# Editing a minibinder against a Rickettsia DUF1543 protein

The target is a DUF1543 domain-containing protein from an unclassified Rickettsia.

Target sequence, possibly one domain of the protein: MKFFENQNNNKPKLFIFYLGGKIEKCNIEIHDVIFVVGQTDIEIANKIKEKWIGSIKSLHIDSWFMIENVDGFEIEVNQDKIKSTSNNLFLLI

Starting binder sequence: MNKIYVDVDDDDYRMQRIEFSLERIDEETARSIQSSLRRELDRVDIDEYYFEVDLVRDDDDGDNIYIVIDVYRKEN

All structures and effects on binding described here come from a prediction model's assessment of the interface, and none is measured.

## The first two strands and the end of the helix

What happens with I4V, in the binder's first strand, and D45L, in the loop after its helix?

This mutant scores far below the starting design, and both edits are dropped. Originally, binder Ile4 rests against target Phe73 and Ile75 and pairs its backbone with target Glu74 and Glu76, while the backbone of binder Asp45 hydrogen-bonds to target Ser63. The mutant cannot be placed reliably on the target. A shorter valine may loosen the packing, but the two edits cannot be judged separately.

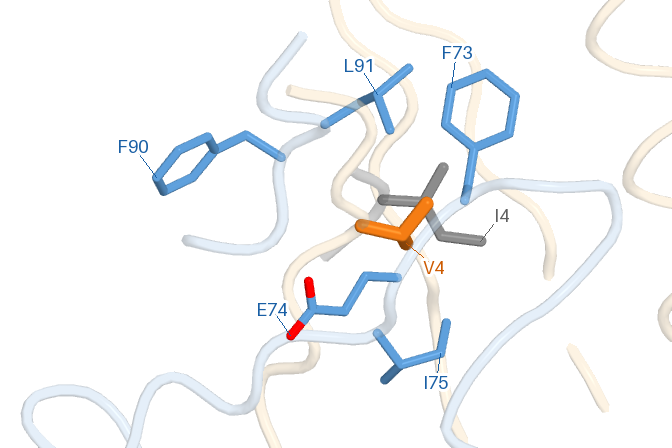
I4V beside target Phe73, Glu74 and Ile75, with the old side chain gray, the new one orange and target residues blue. Only one of the repeated predictions is pictured each time, with dashes for its possible hydrogen bonds; the text goes by what most predictions agree on, which may be fewer bonds.

How does the binder fare with M15Y, in the loop after the first strand, and F20W, in the second strand?

It underperforms the start in silico by a wide margin, so neither edit stays. Binder Met15 meets target Phe35 through packing and a backbone hydrogen bond, and binder Phe20 lies against target Leu14 and Ile75. With the bulkier replacements, no dependable binding arrangement emerges. Crowding is plausible at either site.

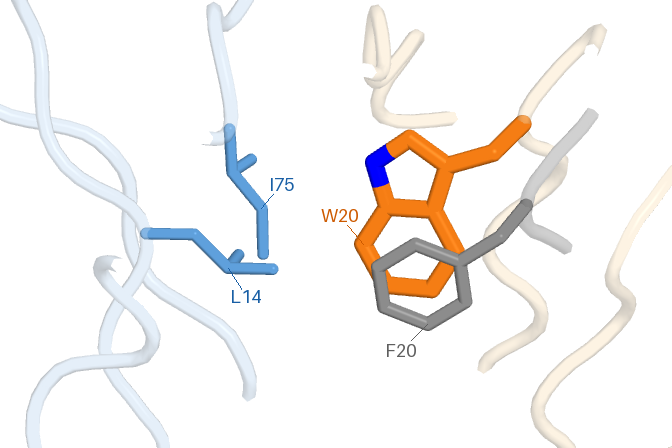
F20W with target Leu14 and Ile75.

What about I18A, in the second strand, together with V44L, at the end of the helix?

The pair scores above the start and becomes the best design so far. Binder Ala18 keeps the isoleucine's contact with target Phe35 but gives up target Leu14, which binder Val6 now touches. Where binder Val44 lay against target Phe65, the longer leucine reaches target Ile16, Ser63 and Trp64, and its backbone takes over the hydrogen bond to Ser63 from binder Asp45. That reach may help, though either edit could be responsible.

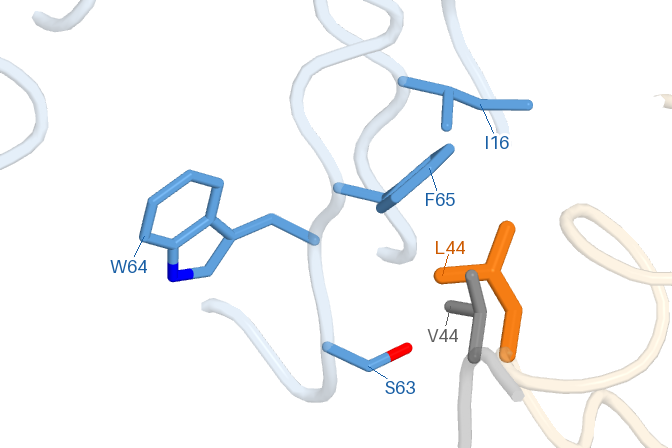
V44L among target Ile16, Ser63, Trp64 and Phe65.

## The loop after the first strand

What does Q16L do in this loop?

The mutant scores far below the best design so far and is set aside. Binder Gln16 hydrogen-bonds to target Asp32 and to the backbone of target Val33. A leucine side chain can form neither bond, and it settles against target Leu14 and Phe35 instead. The new greasy contacts apparently do not make up for taking a polar partner away from the aspartate.

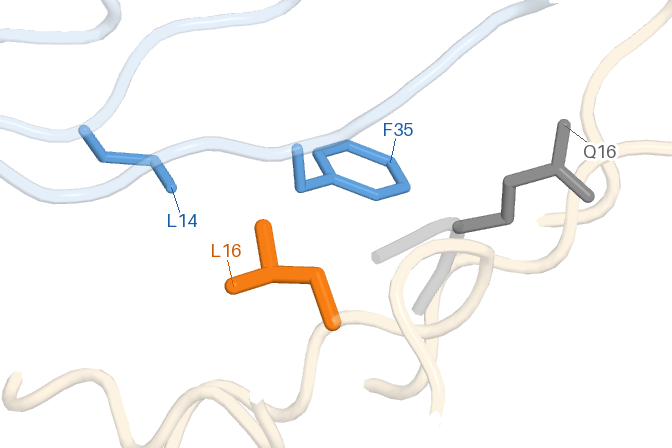
Q16L near target Leu14 and Phe35, with the old binder overlaid on the new pose.

And if the same loop takes M15G and Q16R?

This mutant outperforms the best design so far in silico, and both edits are carried forward. Binder Gly15 loses the methionine's packing against target Phe35, Val36 and Lys51 but keeps the backbone hydrogen bond to Phe35. Binder Arg16 replaces the glutamine's hydrogen bonds with a salt bridge to target Asp32, and binder Asp10 gains one to target Lys51. Better charge pairing is a reasonable explanation, although neither edit is tried alone.

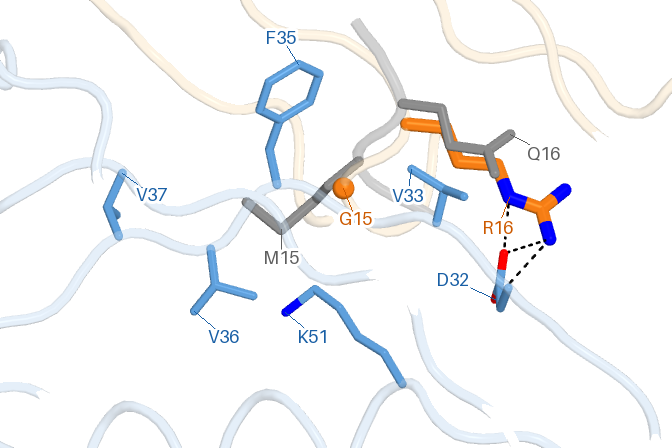
M15G and Q16R with target Asp32, Val33, Phe35, Val36 and Lys51.

## The third and fourth strands and the helix

How does Y49W, in the third strand, turn out?

It scores above the best design so far and takes its place. Binder Tyr49 lies along target His31, Asp32 and Val33 and hydrogen-bonds to the His31 backbone. Tryptophan covers the same residues without that bond, which suggests that a broad aromatic face is worth more here than the hydrogen bond.

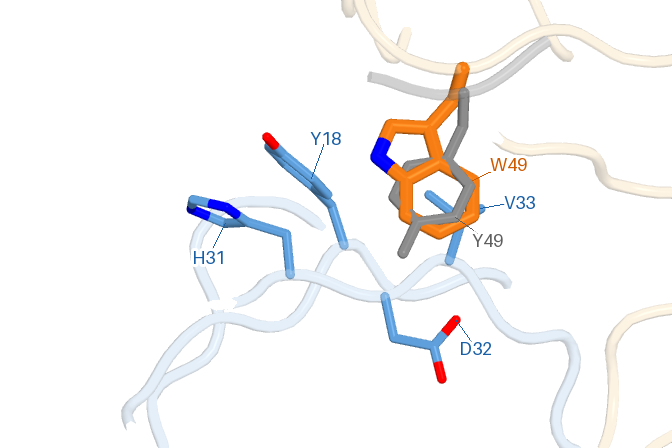
Y49W beside target Tyr18, His31, Asp32 and Val33.

What comes of L55M, in the third strand, with I69L, in the fourth?

The mutant scores about level with the best design so far and is not adopted. Binder position 55 has no lasting contact with the target as either residue, and binder Leu69 touches target Phe35 as isoleucine does. Elsewhere, contacts come and go: target Leu14, for example, gains binder Val8 and loses binder Phe20. Both swaps preserve hydrophobic character and approximate size, probably explaining the tolerance.

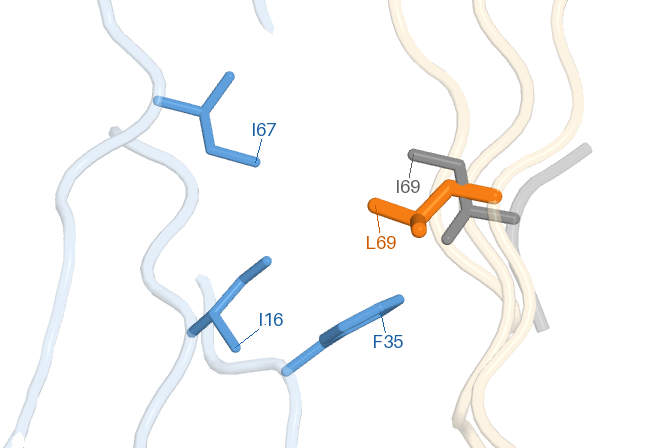
I69L with target Ile16, Phe35 and Ile67.

What is the effect of S32R, on the helix?

The predicted result is essentially unchanged, so serine stays. The hydrogen bond from binder Ser32 to target Asp71 gives way to a salt bridge and packing from arginine, while binder Ser36 loses its own hydrogen bond to that aspartate. The gain and the loss may cancel.

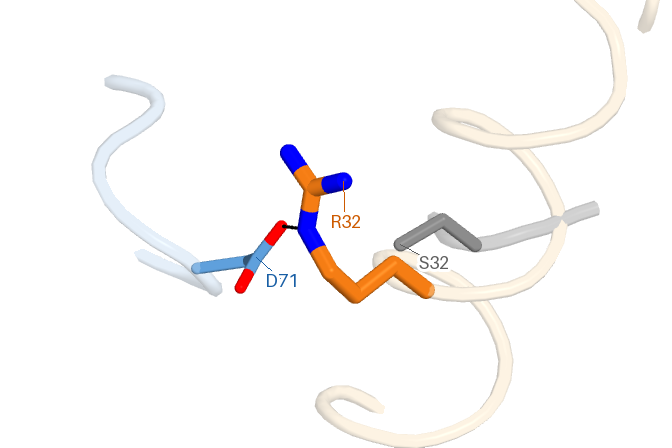
S32R next to target Asp71.

One residue along the helix, what does I33A do?

It heavily underperforms the best design so far in silico and is discarded. Binder Ile33 presses against target Phe73, a ring also contacted by binder Ile4, Ile25 and Thr29. Alanine loses that contact and makes a backbone hydrogen bond to target Asp71, while binder Ser36 loses its bond there. The small side chain probably leaves a gap in the cluster around the ring.

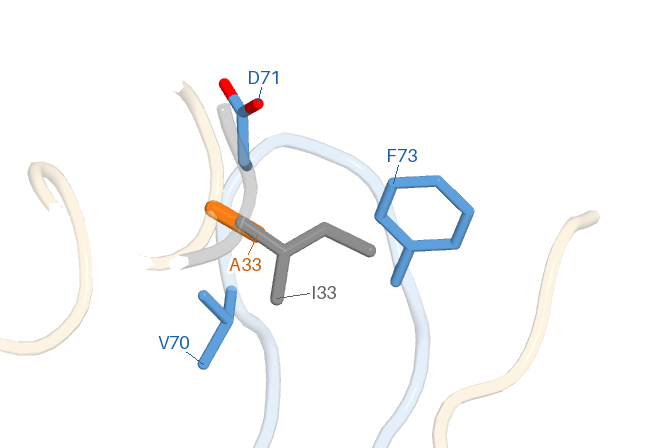
I33A near target Val70, Asp71 and Phe73.

## Across the binder's sheet

What follows from D7F, in the first strand, and I46L, in the loop after the helix?

Together they score on a par with the best design so far, which stays as it is. Binder Asp7 only grazes target Asn78, whereas phenylalanine lies against target Gln79 and Lys83. Binder Leu46 keeps the isoleucine's contact with target Tyr18 and adds target Val33. The extra contacts bring no evident benefit, perhaps partly because flexible polar side chains offer an aromatic ring little shelter.

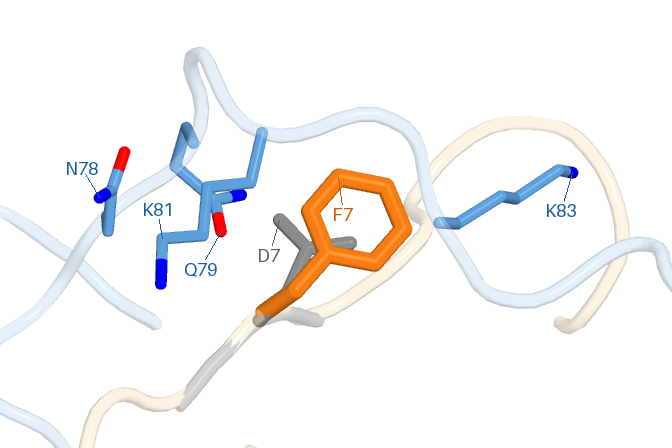
D7F with target Asn78, Gln79, Lys81 and Lys83.

How do F20Q, in the second strand, and I69F, in the fourth, perform together?

They score far below the best design so far and are not kept. Binder Phe20 normally sits on target Leu14 and Ile75, and binder Ile69 on target Phe35, but the mutant's position on the target is uncertain. Glutamine would bring a polar amide to a hydrophobic patch, and phenylalanine could crowd the target's ring. Either or both may be at fault.

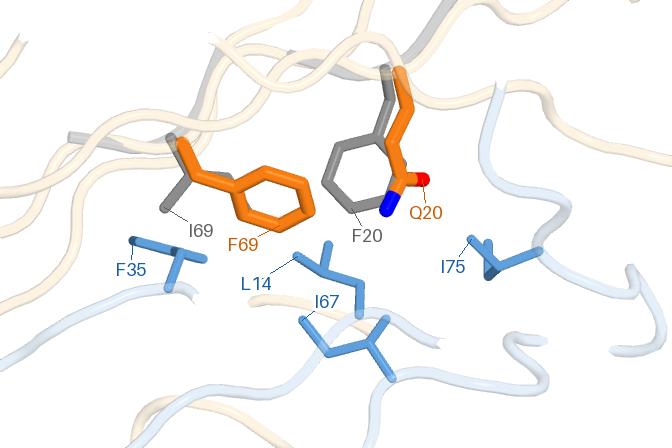
F20Q and I69F with target Leu14, Phe35, Ile67 and Ile75.

What if the first strand takes V6A?

The mutant roughly matches the best design so far in silico, and valine is retained. Binder Val6 touches target Leu14, Ile75 and Val77. Alanine loses this packing but preserves the backbone hydrogen bonds to target Glu76 and Asn78, while binder Tyr5 and Asp7 pick up contacts nearby. Strand pairing may matter more than side-chain size here, or the neighbors may compensate.

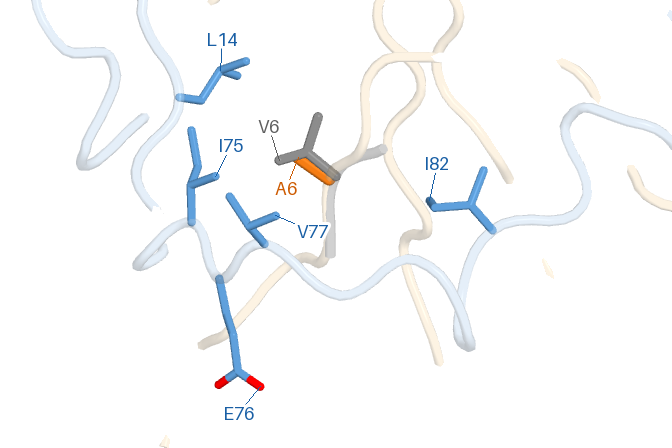
V6A beside target Leu14, Ile75, Glu76 and Val77.

What does F20M do on its own in the second strand?

It scores far below the best design so far, so phenylalanine remains. Methionine only brushes target Leu14 and Ile75, where the ring makes steady contact, and binder Ile4 also loses touch with target Ile75. This single edit isolates the position: being hydrophobic seems insufficient, and the patch probably favors the flat, rigid shape of a phenyl ring.

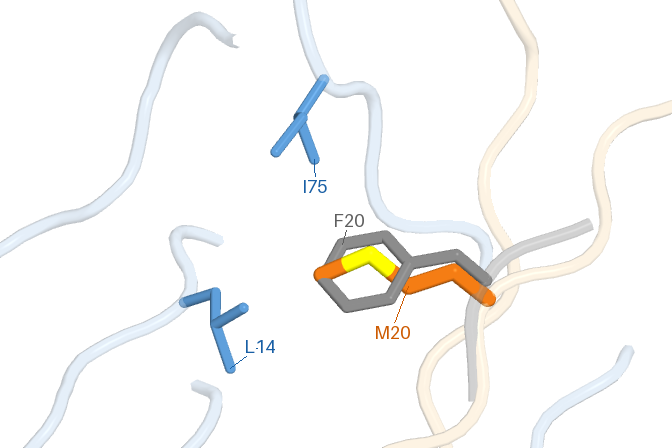
F20M with target Leu14 and Ile75.

How about D7R and R17F, in the first and second strands?

In silico, this mutant greatly underperforms the best design so far and is dropped. Binder position 7 trades a glancing contact with target Asn78 for packing against target Lys83, and binder position 17 hardly reaches target Phe35 before or after. Binder Glu23 even gains a salt bridge to target Lys81. These contacts do not explain the decline.

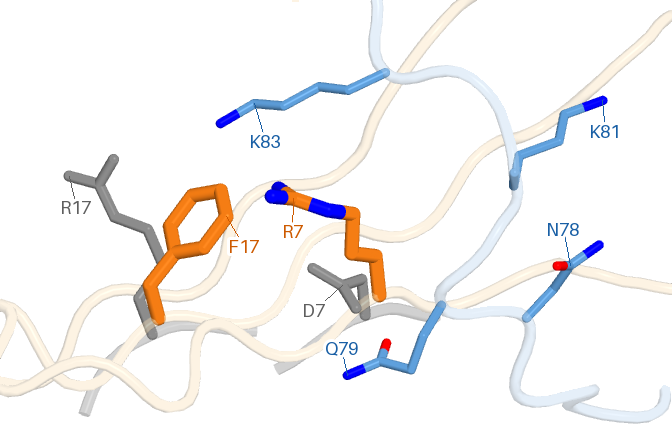
The D7R and R17F mutant, with target Asn78, Gln79, Lys81 and Lys83.

Where does V71Y, in the fourth strand, leave the design?

It scores far below the best design so far and is not carried forward. Like binder Val71, tyrosine contacts target Val33 and Phe35, and it adds a hydrogen bond to the Val33 backbone. However, binder Trp49 comes away from target His31 and Asp32. The bigger side chain may displace the tryptophan, costing more than the new bond provides.

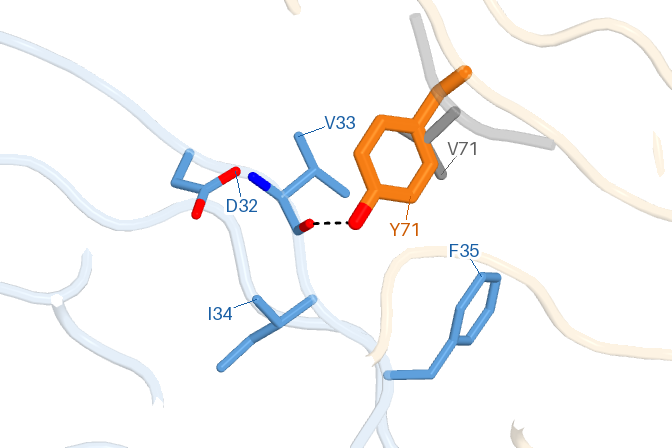
V71Y along target Asp32, Val33, Ile34 and Phe35.

## The middle of the helix

What happens with S32K and S36Y, one helical turn apart?

The pair underperforms the best design so far in silico by a large margin, and both serines stay. Each of these binder serines hydrogen-bonds to target Asp71. Lysine scarcely reaches it, tyrosine rests on target Val70 and Asp71 without a hydrogen bond, and binder Arg43 loses contact with target Phe65. Covering a carboxylate while removing its polar partners is a likely cost, though the blame cannot be divided between the edits.

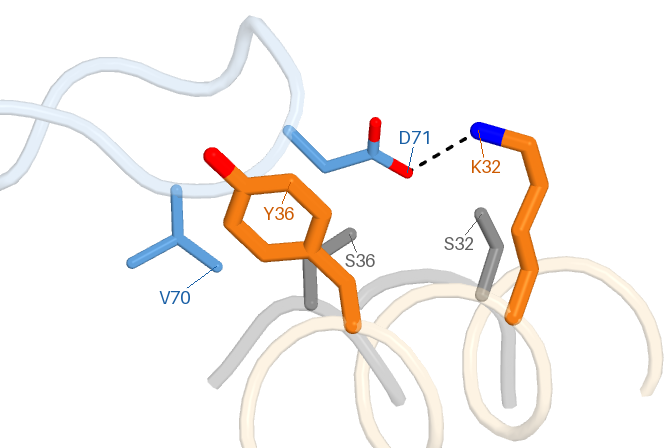
S32K and S36Y beside target Val70 and Asp71.

## The whole interface

The best design overall carries M15G, Q16R, I18A, V44L and Y49W. It scores far above the start, and its interface is predicted with confidence.

Final binder sequence: MNKIYVDVDDDDYRGRRAEFSLERIDEETARSIQSSLRRELDRLDIDEWYFEVDLVRDDDDGDNIYIVIDVYRKEN

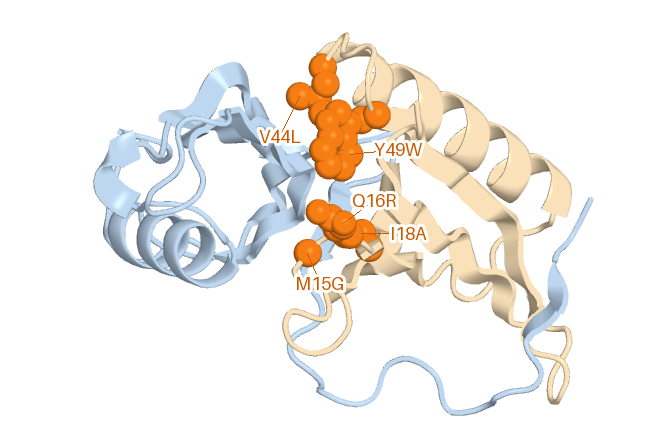
The final complex, with the target pale blue, the binder pale orange and side chains that differ from the start as orange spheres.

What, then, does this target want from a binder?

The predictions favor a first strand whose backbone, at binder positions 2, 4 and 6, pairs with target Glu74, Glu76 and Asn78, backed by well-fitted hydrophobic side chains. The clearest cases are binder Phe20, on target Leu14 and Ile75, and binder Ile33, on target Phe73. Along target His31 to Phe35, they favor a broad aromatic at binder position 49 and a compact valine at 71. Binder Leu44, introduced together with Ala18, ends up against target Ile16 and Phe65.

The target's aspartates appear to need polar partners: arginine or glutamine at binder position 16 for Asp32, and hydrogen-bond donors such as the serines at binder positions 32 and 36 for Asp71. Binder Asp10 in turn pairs with target Lys47 and Lys51.

The predictions disfavor replacing binder Phe20, cutting Ile33 down to alanine, putting leucine at 16 or tyrosine at 71, and removing both helix hydrogen bonds to target Asp71. Extra contacts from binder position 7 bring no predicted gain in the pairs tried.